The starting design is a 122-residue nanobody directed at the copper chaperone NosL from the Bacteroidota/Chlorobiota group. All structures and outcomes here are model predictions, so experiments could tell a different story.

Target sequence: MKKVRNRMILLLLAAAMGLTNSACSTDPEEINFGVDQCSLCRMNISEHRFGAEIVTKKGKIFKYDAAECMLNALSLGNVNYNDAAGFYVIDASNPKQLTEGVTASYLISEKLPSPMGANLSAYSKRSDAEVKQKEHGGELKSWEDLLVKFKVR

Starting nanobody: QVQLQESGGGSVQPGGSLTLSCAASGYTDSIYIYGWFRQAPGKENEGVAAILTYGGFTTYADSVKGRFTISRDNAKDTVYLRMNSLKPEDTAIYYCASSEVRKNPGYTYEYWGQGTQVTVSS

In silico complex, binder last:
């Protein structure tokens, strides 16, 4: 009787823990600025206009202080490109907010320095990137352009 | 099989400068990153600066940006931290660290030096 009741409690706890285990989810996790550390360089992620994240097909999350840090992690093989379910970057026009990296527009501008020194910012809307390009100069890049530039492909 | 040895620590007055060195020896060919970390009394270890062995990419903690410069001499396997405009809050043991390329990371720095003391006080 006591053993049967304990098994019922353990099964309910295991089911609850299993139901709350979102480690298998491929949804992105918000970056906790000032607390989270870059998975490549271990620096605190603190600049609200920058940051990046990889979610793997197994639901593991890697956070980065900049898009170029994420691209370098892919280039070095720290994270395999084909293991990722998603690539995310902070939208520099909506600080702290992640957007899909594959469809984002990017600007490389010496007047817009980024945490790892590539001067690389990301925008969910191409029009926002074009406004920043007009204001600060620089070159617009696509995700595919960056994969080539960082020798990911 | 990588050994790291820091040097260049010491005592300076506020506003002073120091340059730390980190000599790497052993099998360094696969090192992709060097970093400087520090631990002040009663505080957790924090990242200060890092440099990739490729492409000259560098990054800095907000608290040191504009005051500290990390650099690397590829020929000598030596990494430097030039610290300018030092403040009392920069007082800490400074550690050099490095890591090799790894697949499936969650693990960033695997080699650590023994540390060098920096003290900033009047």
């Amino acid at each position: 009787m006591k053993k049967v009741r304990n098994r019922m409690i353990l099964l309910l706890l295991a089911a609850a823990m299993g139901l709350t285990n979102s480690a298998c989810s491929t949804d992105p996790e918000e970056i906790n600025f000032g607390v989270d550390q870059c998975s490549l360089c271990r620096m605190n992620i603190s600049e609200h206009r920058f940051g990046a994240e990889i979610v793997t097909k197994k639901g593991k999350i890697f956070k980065y202080d900049a898009a170029e840090c994420m691209l370098n992690a892919l280039s070095l093989g720290n994270v395999n490109y084909n293991d990722a379910a998603g690539f995310y970057v902070i939208d520099a026009s909506n600080p702290k907010q992640l957007t899909e990296g594959v469809t984002a527009s990017y600007l490389i501008s010496e007047k817009l320095p980024s945490p790892m020194g590539a001067n690389l910012s990301a925008y969910s809307k191409r029009s926002d990137a074009e406004v920043k390009q007009k204001e600060h100069g620089g070159e617009l890049k696509s995700w595919e352009d960056l994969l080539v530039k960082f020798k990911v492909r | 099989q990588v050994q790291l040895q820091e040097s260049g620590g010491g005592s300076v007055q506020p506003g002073g400068s120091l340059t730390l060195s980190c000599a790497a020896s052993g099998y360094t060919d696969s090192i992709y990153i060097y970093g400087w970390f520090r631990q002040a009394p009663g505080k957790e270890n924090e990242g200060v600066a890092a440099i990739l062995t490729y492409g000259g990419f560098t990054t800095y903690a907000d608290s040191v940006k504009g005051r500290f410069t990390i650099s690397r001499d590829n020929a000598k396997d030596t990494v430097y931290l030039r610290m300018n405009s030092l403040k009392p809050e920069d007082t800490a043991i400074y550690y050099c660290a490095s890591s090799e390329v790894r697949k499936n990371p969650g693990y960033t720095y695997e080699y650590w030096g023994q540390g060098t003391q920096v003290t900033v006080s009047s």

Residues are numbered sequentially along each chain, not by an antibody scheme. The nanobody sits mostly against target loops. Its CDR1 residues Tyr32 and Ile33, framework Phe37, and CDR3 residues Thr108 and Tyr109 gather around target Leu40, Cys41 and Arg42. CDR2 lies across the target's helical Asn72 and the loop carrying Met116, while binder Val101 and Pro105 reach the region around target Leu76 and Asn78. Binder Lys65 forms a salt bridge with target Glu47.

Each design is compared with its parent sequence, the best found up to that point. All changes are in the binder.

## Design 1: positions 52, 57 and 105

Leu52→Val, Phe57→Leu and Pro105→Asn together make the modelled interaction much weaker. In the parent sequence, Leu52 and Phe57 rest against target Asn72 and Met116, Phe57 also reaches target Ala118 and Phe150, and Pro105 meets target Phe62, Asn78 and Val79. The variant cannot be placed reliably, so its contacts are unknown. Smaller CDR2 side chains may leave gaps, but no single change can be blamed.

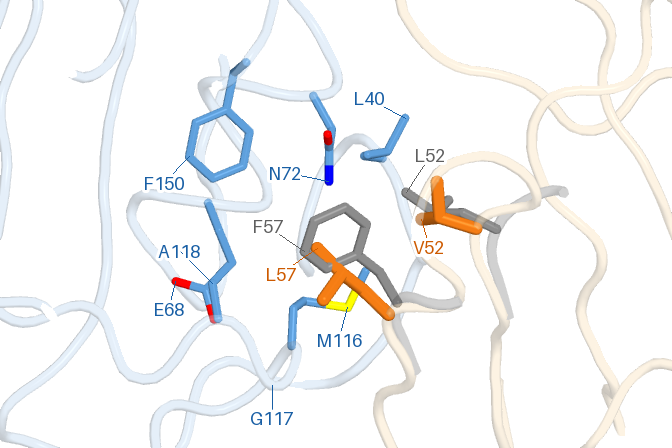
Phe57→Leu and Leu52→Val near target Asn72, Met116 and Phe150, with old side chains in gray, new ones in orange and target residues in blue. Throughout, dashed lines are the polar contacts of just the one model drawn; the description keeps to bonds found in a majority of the models.

## Design 2: position 108

With Thr108→Ile, the modelled interaction gets much weaker. Threonine lies against target Leu40, and isoleucine keeps that contact while extending to target Ser39 and Arg42. Touching more of the target does not guarantee a better fit. Isoleucine replaces a hydroxyl with extra hydrocarbon, which may be a poor match for the polar backbone of this loop.

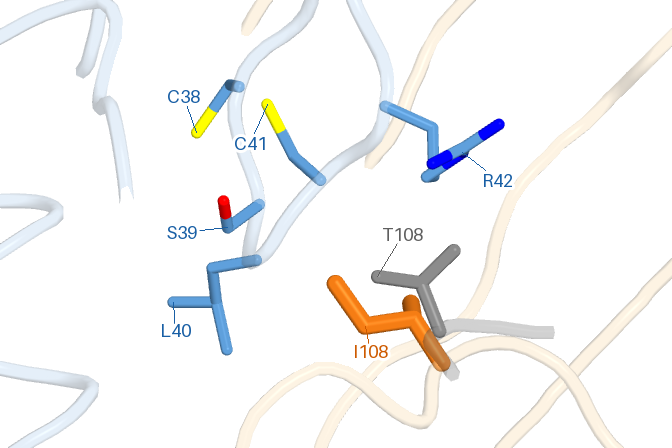
Thr108→Ile beside the target loop from Cys38 to Arg42.

## Design 3: position 109

Tyr109→Trp greatly weakens the modelled interaction. The tyrosine hydrogen-bonds to the backbone of target Cys41 and nestles against both that residue and target Arg42. No trustworthy placement emerges for the variant. Tryptophan is also aromatic, but it is larger and its hydrogen-bond donor sits elsewhere, so it probably cannot reproduce this geometry.

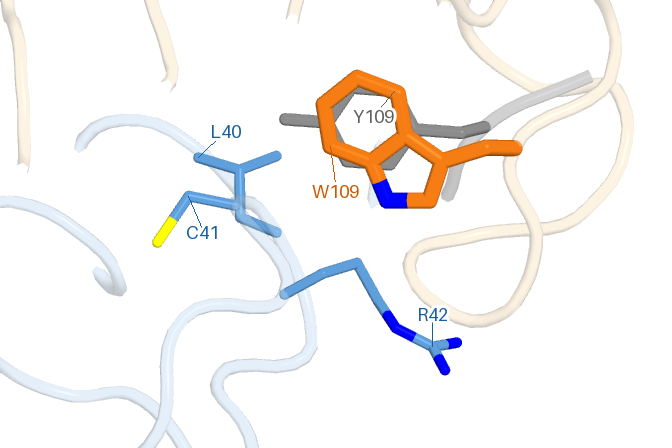
Tyr109→Trp with target Leu40, Cys41 and Arg42.

## Design 4: positions 58, 105 and 107

Combining Thr58→Arg, Pro105→Thr and Tyr107→Glu gives a stronger modelled interaction, and this becomes the parent sequence. Thr58 only grazes the target's Pro115–Gly117 stretch, whereas Arg58 makes a backbone-to-backbone hydrogen bond with target Met116. Thr105 gives up proline's packing for light contact with target Lys60, Phe62 and Asn78. Glu107 brushes target Ser39 and Asn78, where tyrosine has no lasting partner.

Elsewhere, binder Tyr54 gains packing and a hydrogen bond with target Asn72, and binder Phe57 loses target Ala118. CDR2 may be better seated, or removing proline may let CDR3 relax, but the contributions cannot be separated.

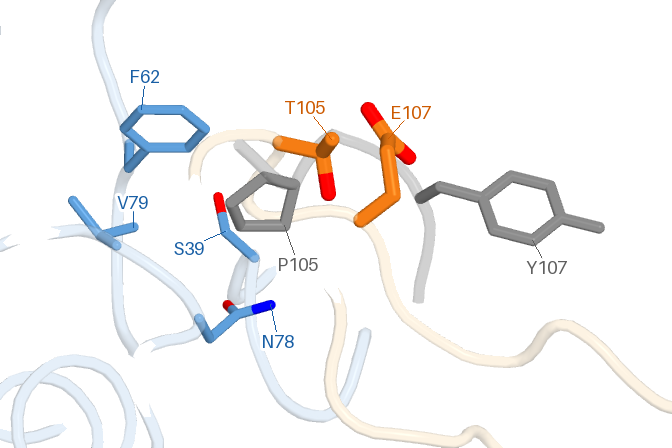
Pro105→Thr and Tyr107→Glu with target Ser39, Phe62, Asn78 and Val79.

## Design 5: positions 57, 102 and 108

After Phe57→Gln, Arg102→Lys and Thr108→Gln, the modelled interaction is far weaker. Gln57 hydrogen-bonds to target Asn72 but gives up the ring's packing against target Asn72, Met116 and Phe150. Lys102 retains arginine's backbone hydrogen bond to target Asn78. Thr108, in this parent, both rests on target Leu40 and hydrogen-bonds to its backbone, while Gln108 merely skims target Arg42.

New hydrogen bonds join binder Tyr32 to target Leu40 and binder Gly106 to target Arg42, yet they do not rescue the design. The losses at 57 and 108 are both plausible causes.

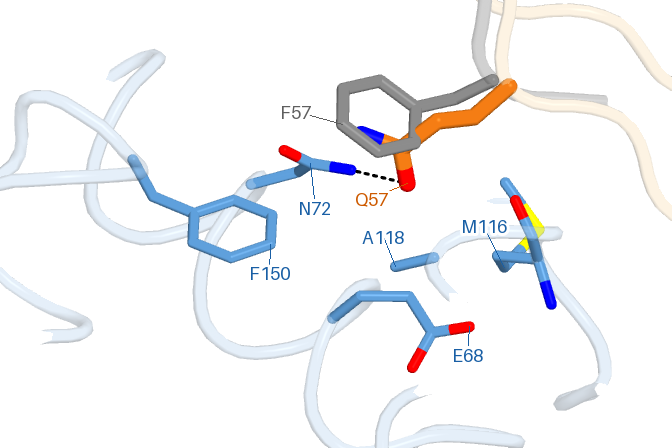
Phe57→Gln among target Asn72, Met116, Ala118 and Phe150.

## Design 6: position 105

Thr105→Ile alone leaves the modelled interaction much weaker. Threonine's faint contacts with target Lys60, Phe62 and Asn78 vanish, isoleucine finds no stable partner, and the nanobody sits differently on the target. Such light contacts hardly explain so large an effect. The change may instead alter the preferred shape of CDR3.

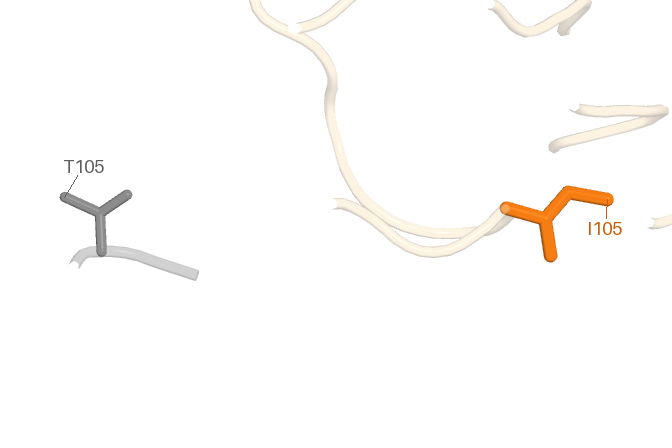
Thr105→Ile, with the old binder laid onto the new pose and no target residue close enough to draw.

## Design 7: positions 32, 54 and 105

Tyr32→Thr, Tyr54→Arg and Thr105→Ile sharply weaken the modelled interaction. In the parent sequence, Tyr32 spans target Leu40 and Leu76, Tyr54 engages target Asn72 and Leu76, and Thr105 sits lightly near target Asn78. The variant's position is too uncertain to read contacts from. Since Thr105→Ile is already very costly alone, this result says little about either tyrosine.

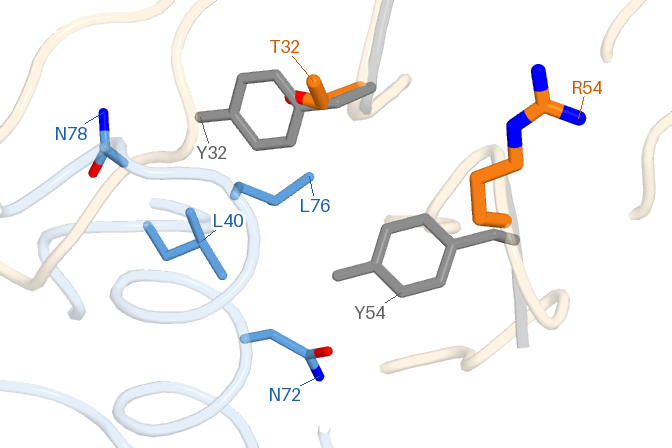
Tyr54→Arg and Tyr32→Thr, with the variant laid onto the earlier design's pose beside target Leu40, Asn72, Leu76 and Asn78.

## Design 8: position 33

With Ile33→Val, the modelled interaction gets weaker. Isoleucine reaches target Cys41, but valine, one carbon smaller, makes no consistent contact. Binder Phe37 also loses its packing against target Arg42. The extra reach of isoleucine seems to help seat this target loop against the nanobody.

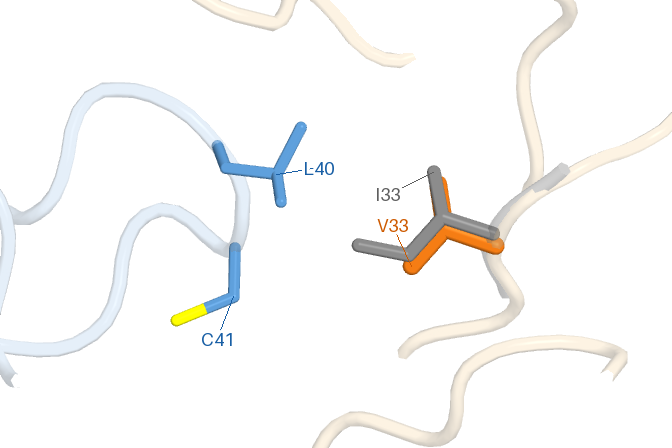
Ile33→Val next to target Leu40 and Cys41.

## Design 9: position 104

Asn104→Gly strengthens the modelled interaction and is carried into the parent sequence. Both residues make a backbone-to-backbone hydrogen bond with target Asn78, so the contacts do not explain the gain. Glycine can adopt backbone angles that are costly for other residues, and it may let CDR3 hold the same bond with less strain.

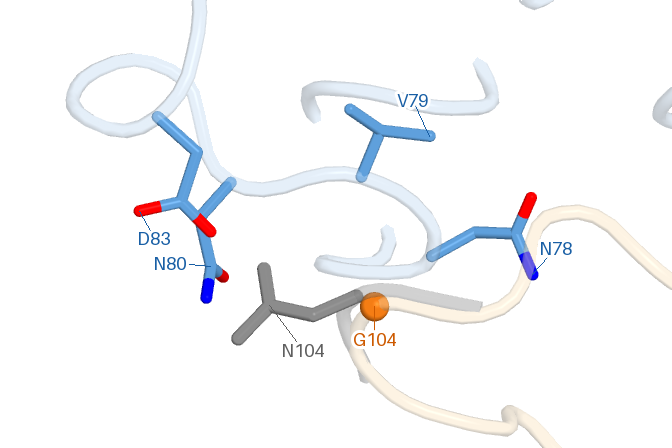
Asn104→Gly near target Asn78, Val79, Asn80 and Asp83.

## Design 10: arginine at position 54

Made on its own, Tyr54→Arg leaves the modelled interaction about the same, and the parent sequence stays. Tyrosine hydrogen-bonds to target Asn72 and lies against it and target Leu76, while arginine has no settled contact. Binder Val101 also loses target Leu76.

Gains elsewhere may compensate. Binder Tyr32 hydrogen-bonds to target Asn78, binder Ile33 reaches target Leu40, and binder Thr108 hydrogen-bonds to the backbone of target Ser39.

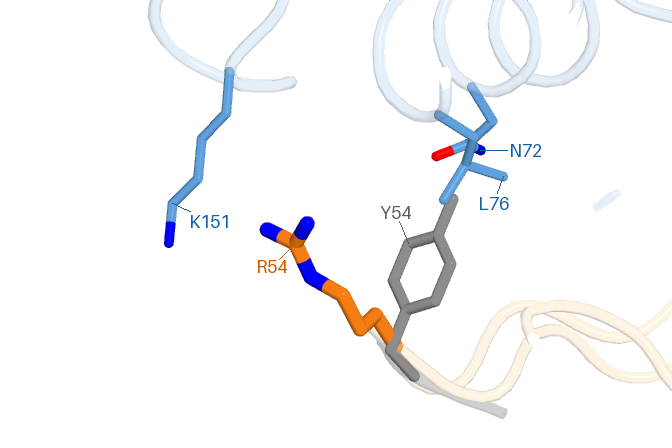
Tyr54→Arg with target Asn72, Leu76 and Lys151.

## Design 11: threonine at position 54

Tyr54→Thr makes little difference to the modelled interaction and is not kept. The contacts with target Asn72 and Leu76 disappear again, this time with no gains elsewhere. Because two quite different replacements are tolerated, the simpler inference is that Tyr54 contributes little overall, however convincing its hydrogen bond looks.

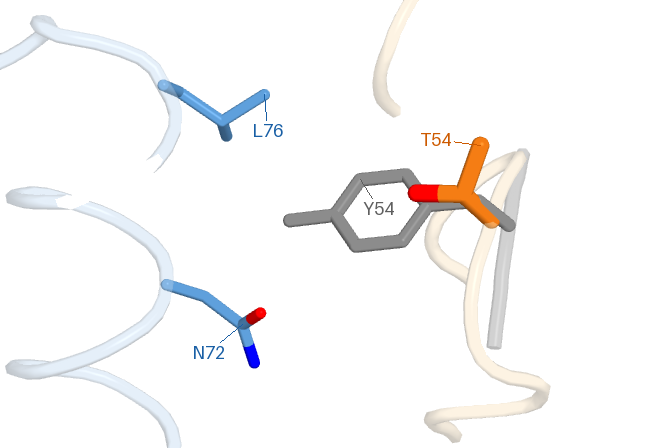
Tyr54→Thr beside target Asn72 and Leu76.

## Design 12: position 110

Glu110→Arg yields a stronger modelled interaction and joins the parent sequence. Neither side chain stays in contact with the target, although nearby binder Thr108 gains a hydrogen bond to the backbone of target Ser39. The benefit is presumably indirect, with the reversal from negative to positive charge affecting either the shape of CDR3 or longer-range electrostatics.

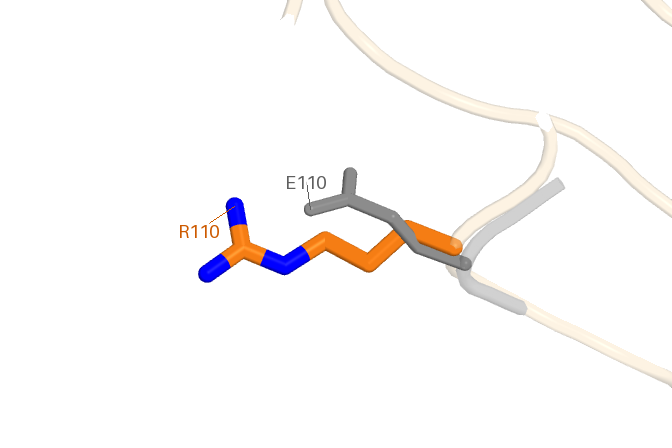
Glu110→Arg, with no target residue close enough to draw.

## Design 13: position 103

With Lys103→Pro, the modelled interaction holds roughly steady, and lysine is retained. Lysine lightly touches target Leu76, Gly77 and Asn78, and proline still brushes Gly77 and Asn78. The hydrogen bond from binder Thr108 to target Ser39 is lost at no evident cost, which suggests that this bond alone does not explain the benefit of Arg110.

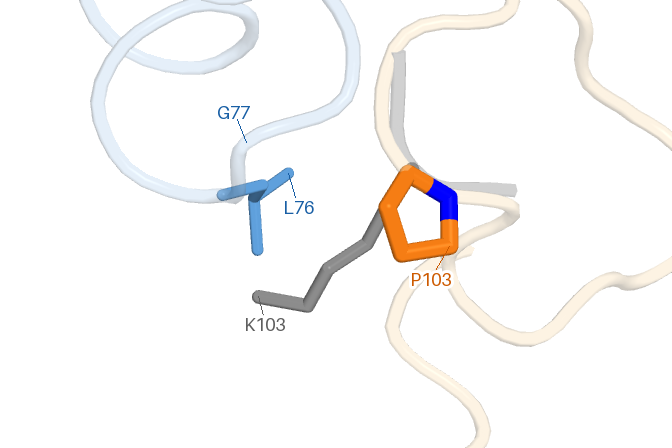
Lys103→Pro near target Leu76 and Gly77.

## Design 14: position 29

Asp29→Asn leaves the modelled interaction essentially unchanged, so the parent sequence stands. This CDR1 position has no regular contact with the target in either form. Removing a negative charge is therefore not a general route to stronger predicted binding.

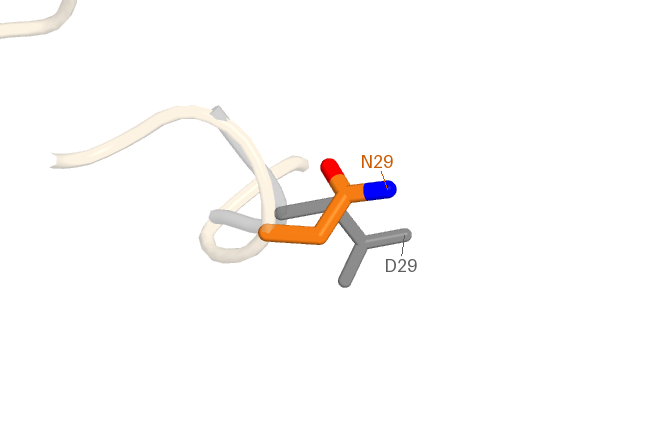
Asp29→Asn, with no target residue near enough to be shown.

## Design 15: position 58

After Arg58→His, the modelled interaction is about as strong as before, and arginine stays. Histidine preserves the backbone-to-backbone hydrogen bond with target Met116. A bond made by the main chain can survive a new side chain, which probably explains the tolerance and suggests that arginine's charge is not essential here.

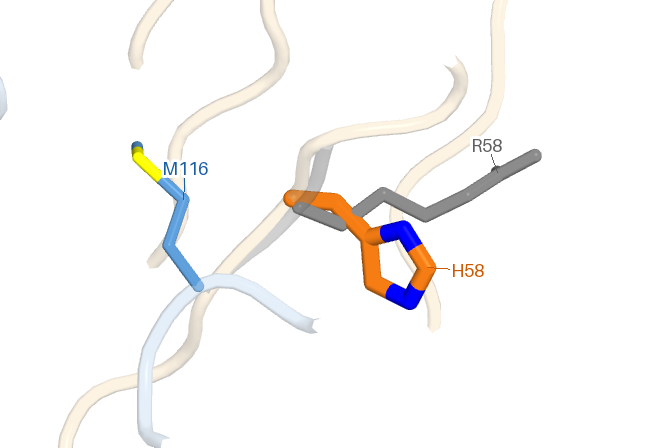
Arg58→His beside target Met116.

## Design 16: phenylalanine at position 33

Ile33→Phe makes the modelled interaction much weaker. The ring still meets target Cys41, but contacts shift around it. Binder Thr59 loses target Cys41, and binder Tyr54 loses its packing and hydrogen bond with target Asn72. Meanwhile binder Phe57 regains target Ala118, and binder Val101 and Arg102 pick up contacts with target Asn78.

The Tyr54 losses are an unlikely cause, given designs 10 and 11. Taken with the valine result, this points to a size requirement at position 33: valine seems to fall short, and phenylalanine to crowd the site.

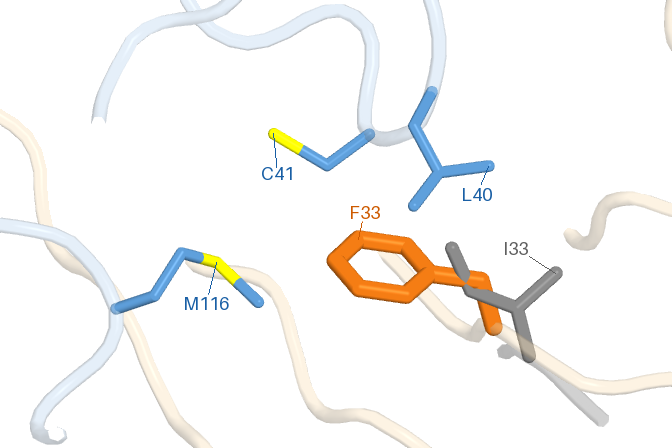
Ile33→Phe with target Leu40, Cys41 and Met116.

## The resulting nanobody

Design 12 is the best overall, with a modelled interaction far stronger than that of the starting design. It carries Thr58→Arg, Asn104→Gly, Pro105→Thr, Tyr107→Glu and Glu110→Arg.

Final sequence: QVQLQESGGGSVQPGGSLTLSCAASGYTDSIYIYGWFRQAPGKENEGVAAILTYGGFRTYADSVKGRFTISRDNAKDTVYLRMNSLKPEDTAIYYCASSEVRKGTGETYRYWGQGTQVTVSS

Its interface is predicted with confidence. The original packing around target Leu40, Cys41 and Arg42 remains, and binder Thr108 now hydrogen-bonds to the backbone of target Ser39 and Leu40. The binder backbone from Gly104 to Glu107 hydrogen-bonds with target Asn78, and Gly104 also bonds with target Gly77.

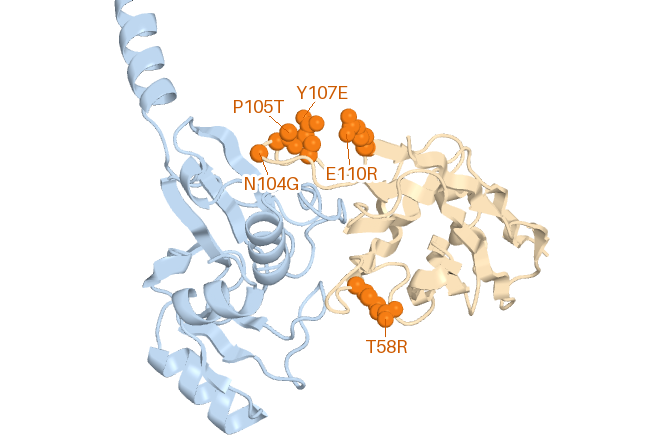
The whole final complex, with the target in pale blue, the binder in pale orange and side chains that differ from the start as orange spheres.

## What this target wants from a binder

The predictions favor a close fit around the target's Ser39–Arg42 loop. On the binder, that means a medium-sized aliphatic Ile33, a small hydroxyl-bearing Thr108, and Tyr109 for aromatic packing with a hydrogen bond. They also appear to favor an aromatic Phe57 against target Asn72, Met116 and Phe150, although that position is only changed in combination. Binder Tyr32, Phe37, Leu52, Thr59, Lys65 and Val101 make further contacts whose individual worth is untested.

Where the binder uses its backbone, the predictions favor glycine at 104 and threonine over isoleucine at 105, both beside target Asn78, and they accept arginine or histidine at 58 beside target Met116. They also prefer arginine to glutamate at binder position 110, despite its lack of steady contact. Binder positions 29, 54 and 103 tolerate the single replacements tried. The changes to avoid, as modelled, are shrinking or enlarging Ile33, adding bulk at 108 or 109, and placing isoleucine at 105.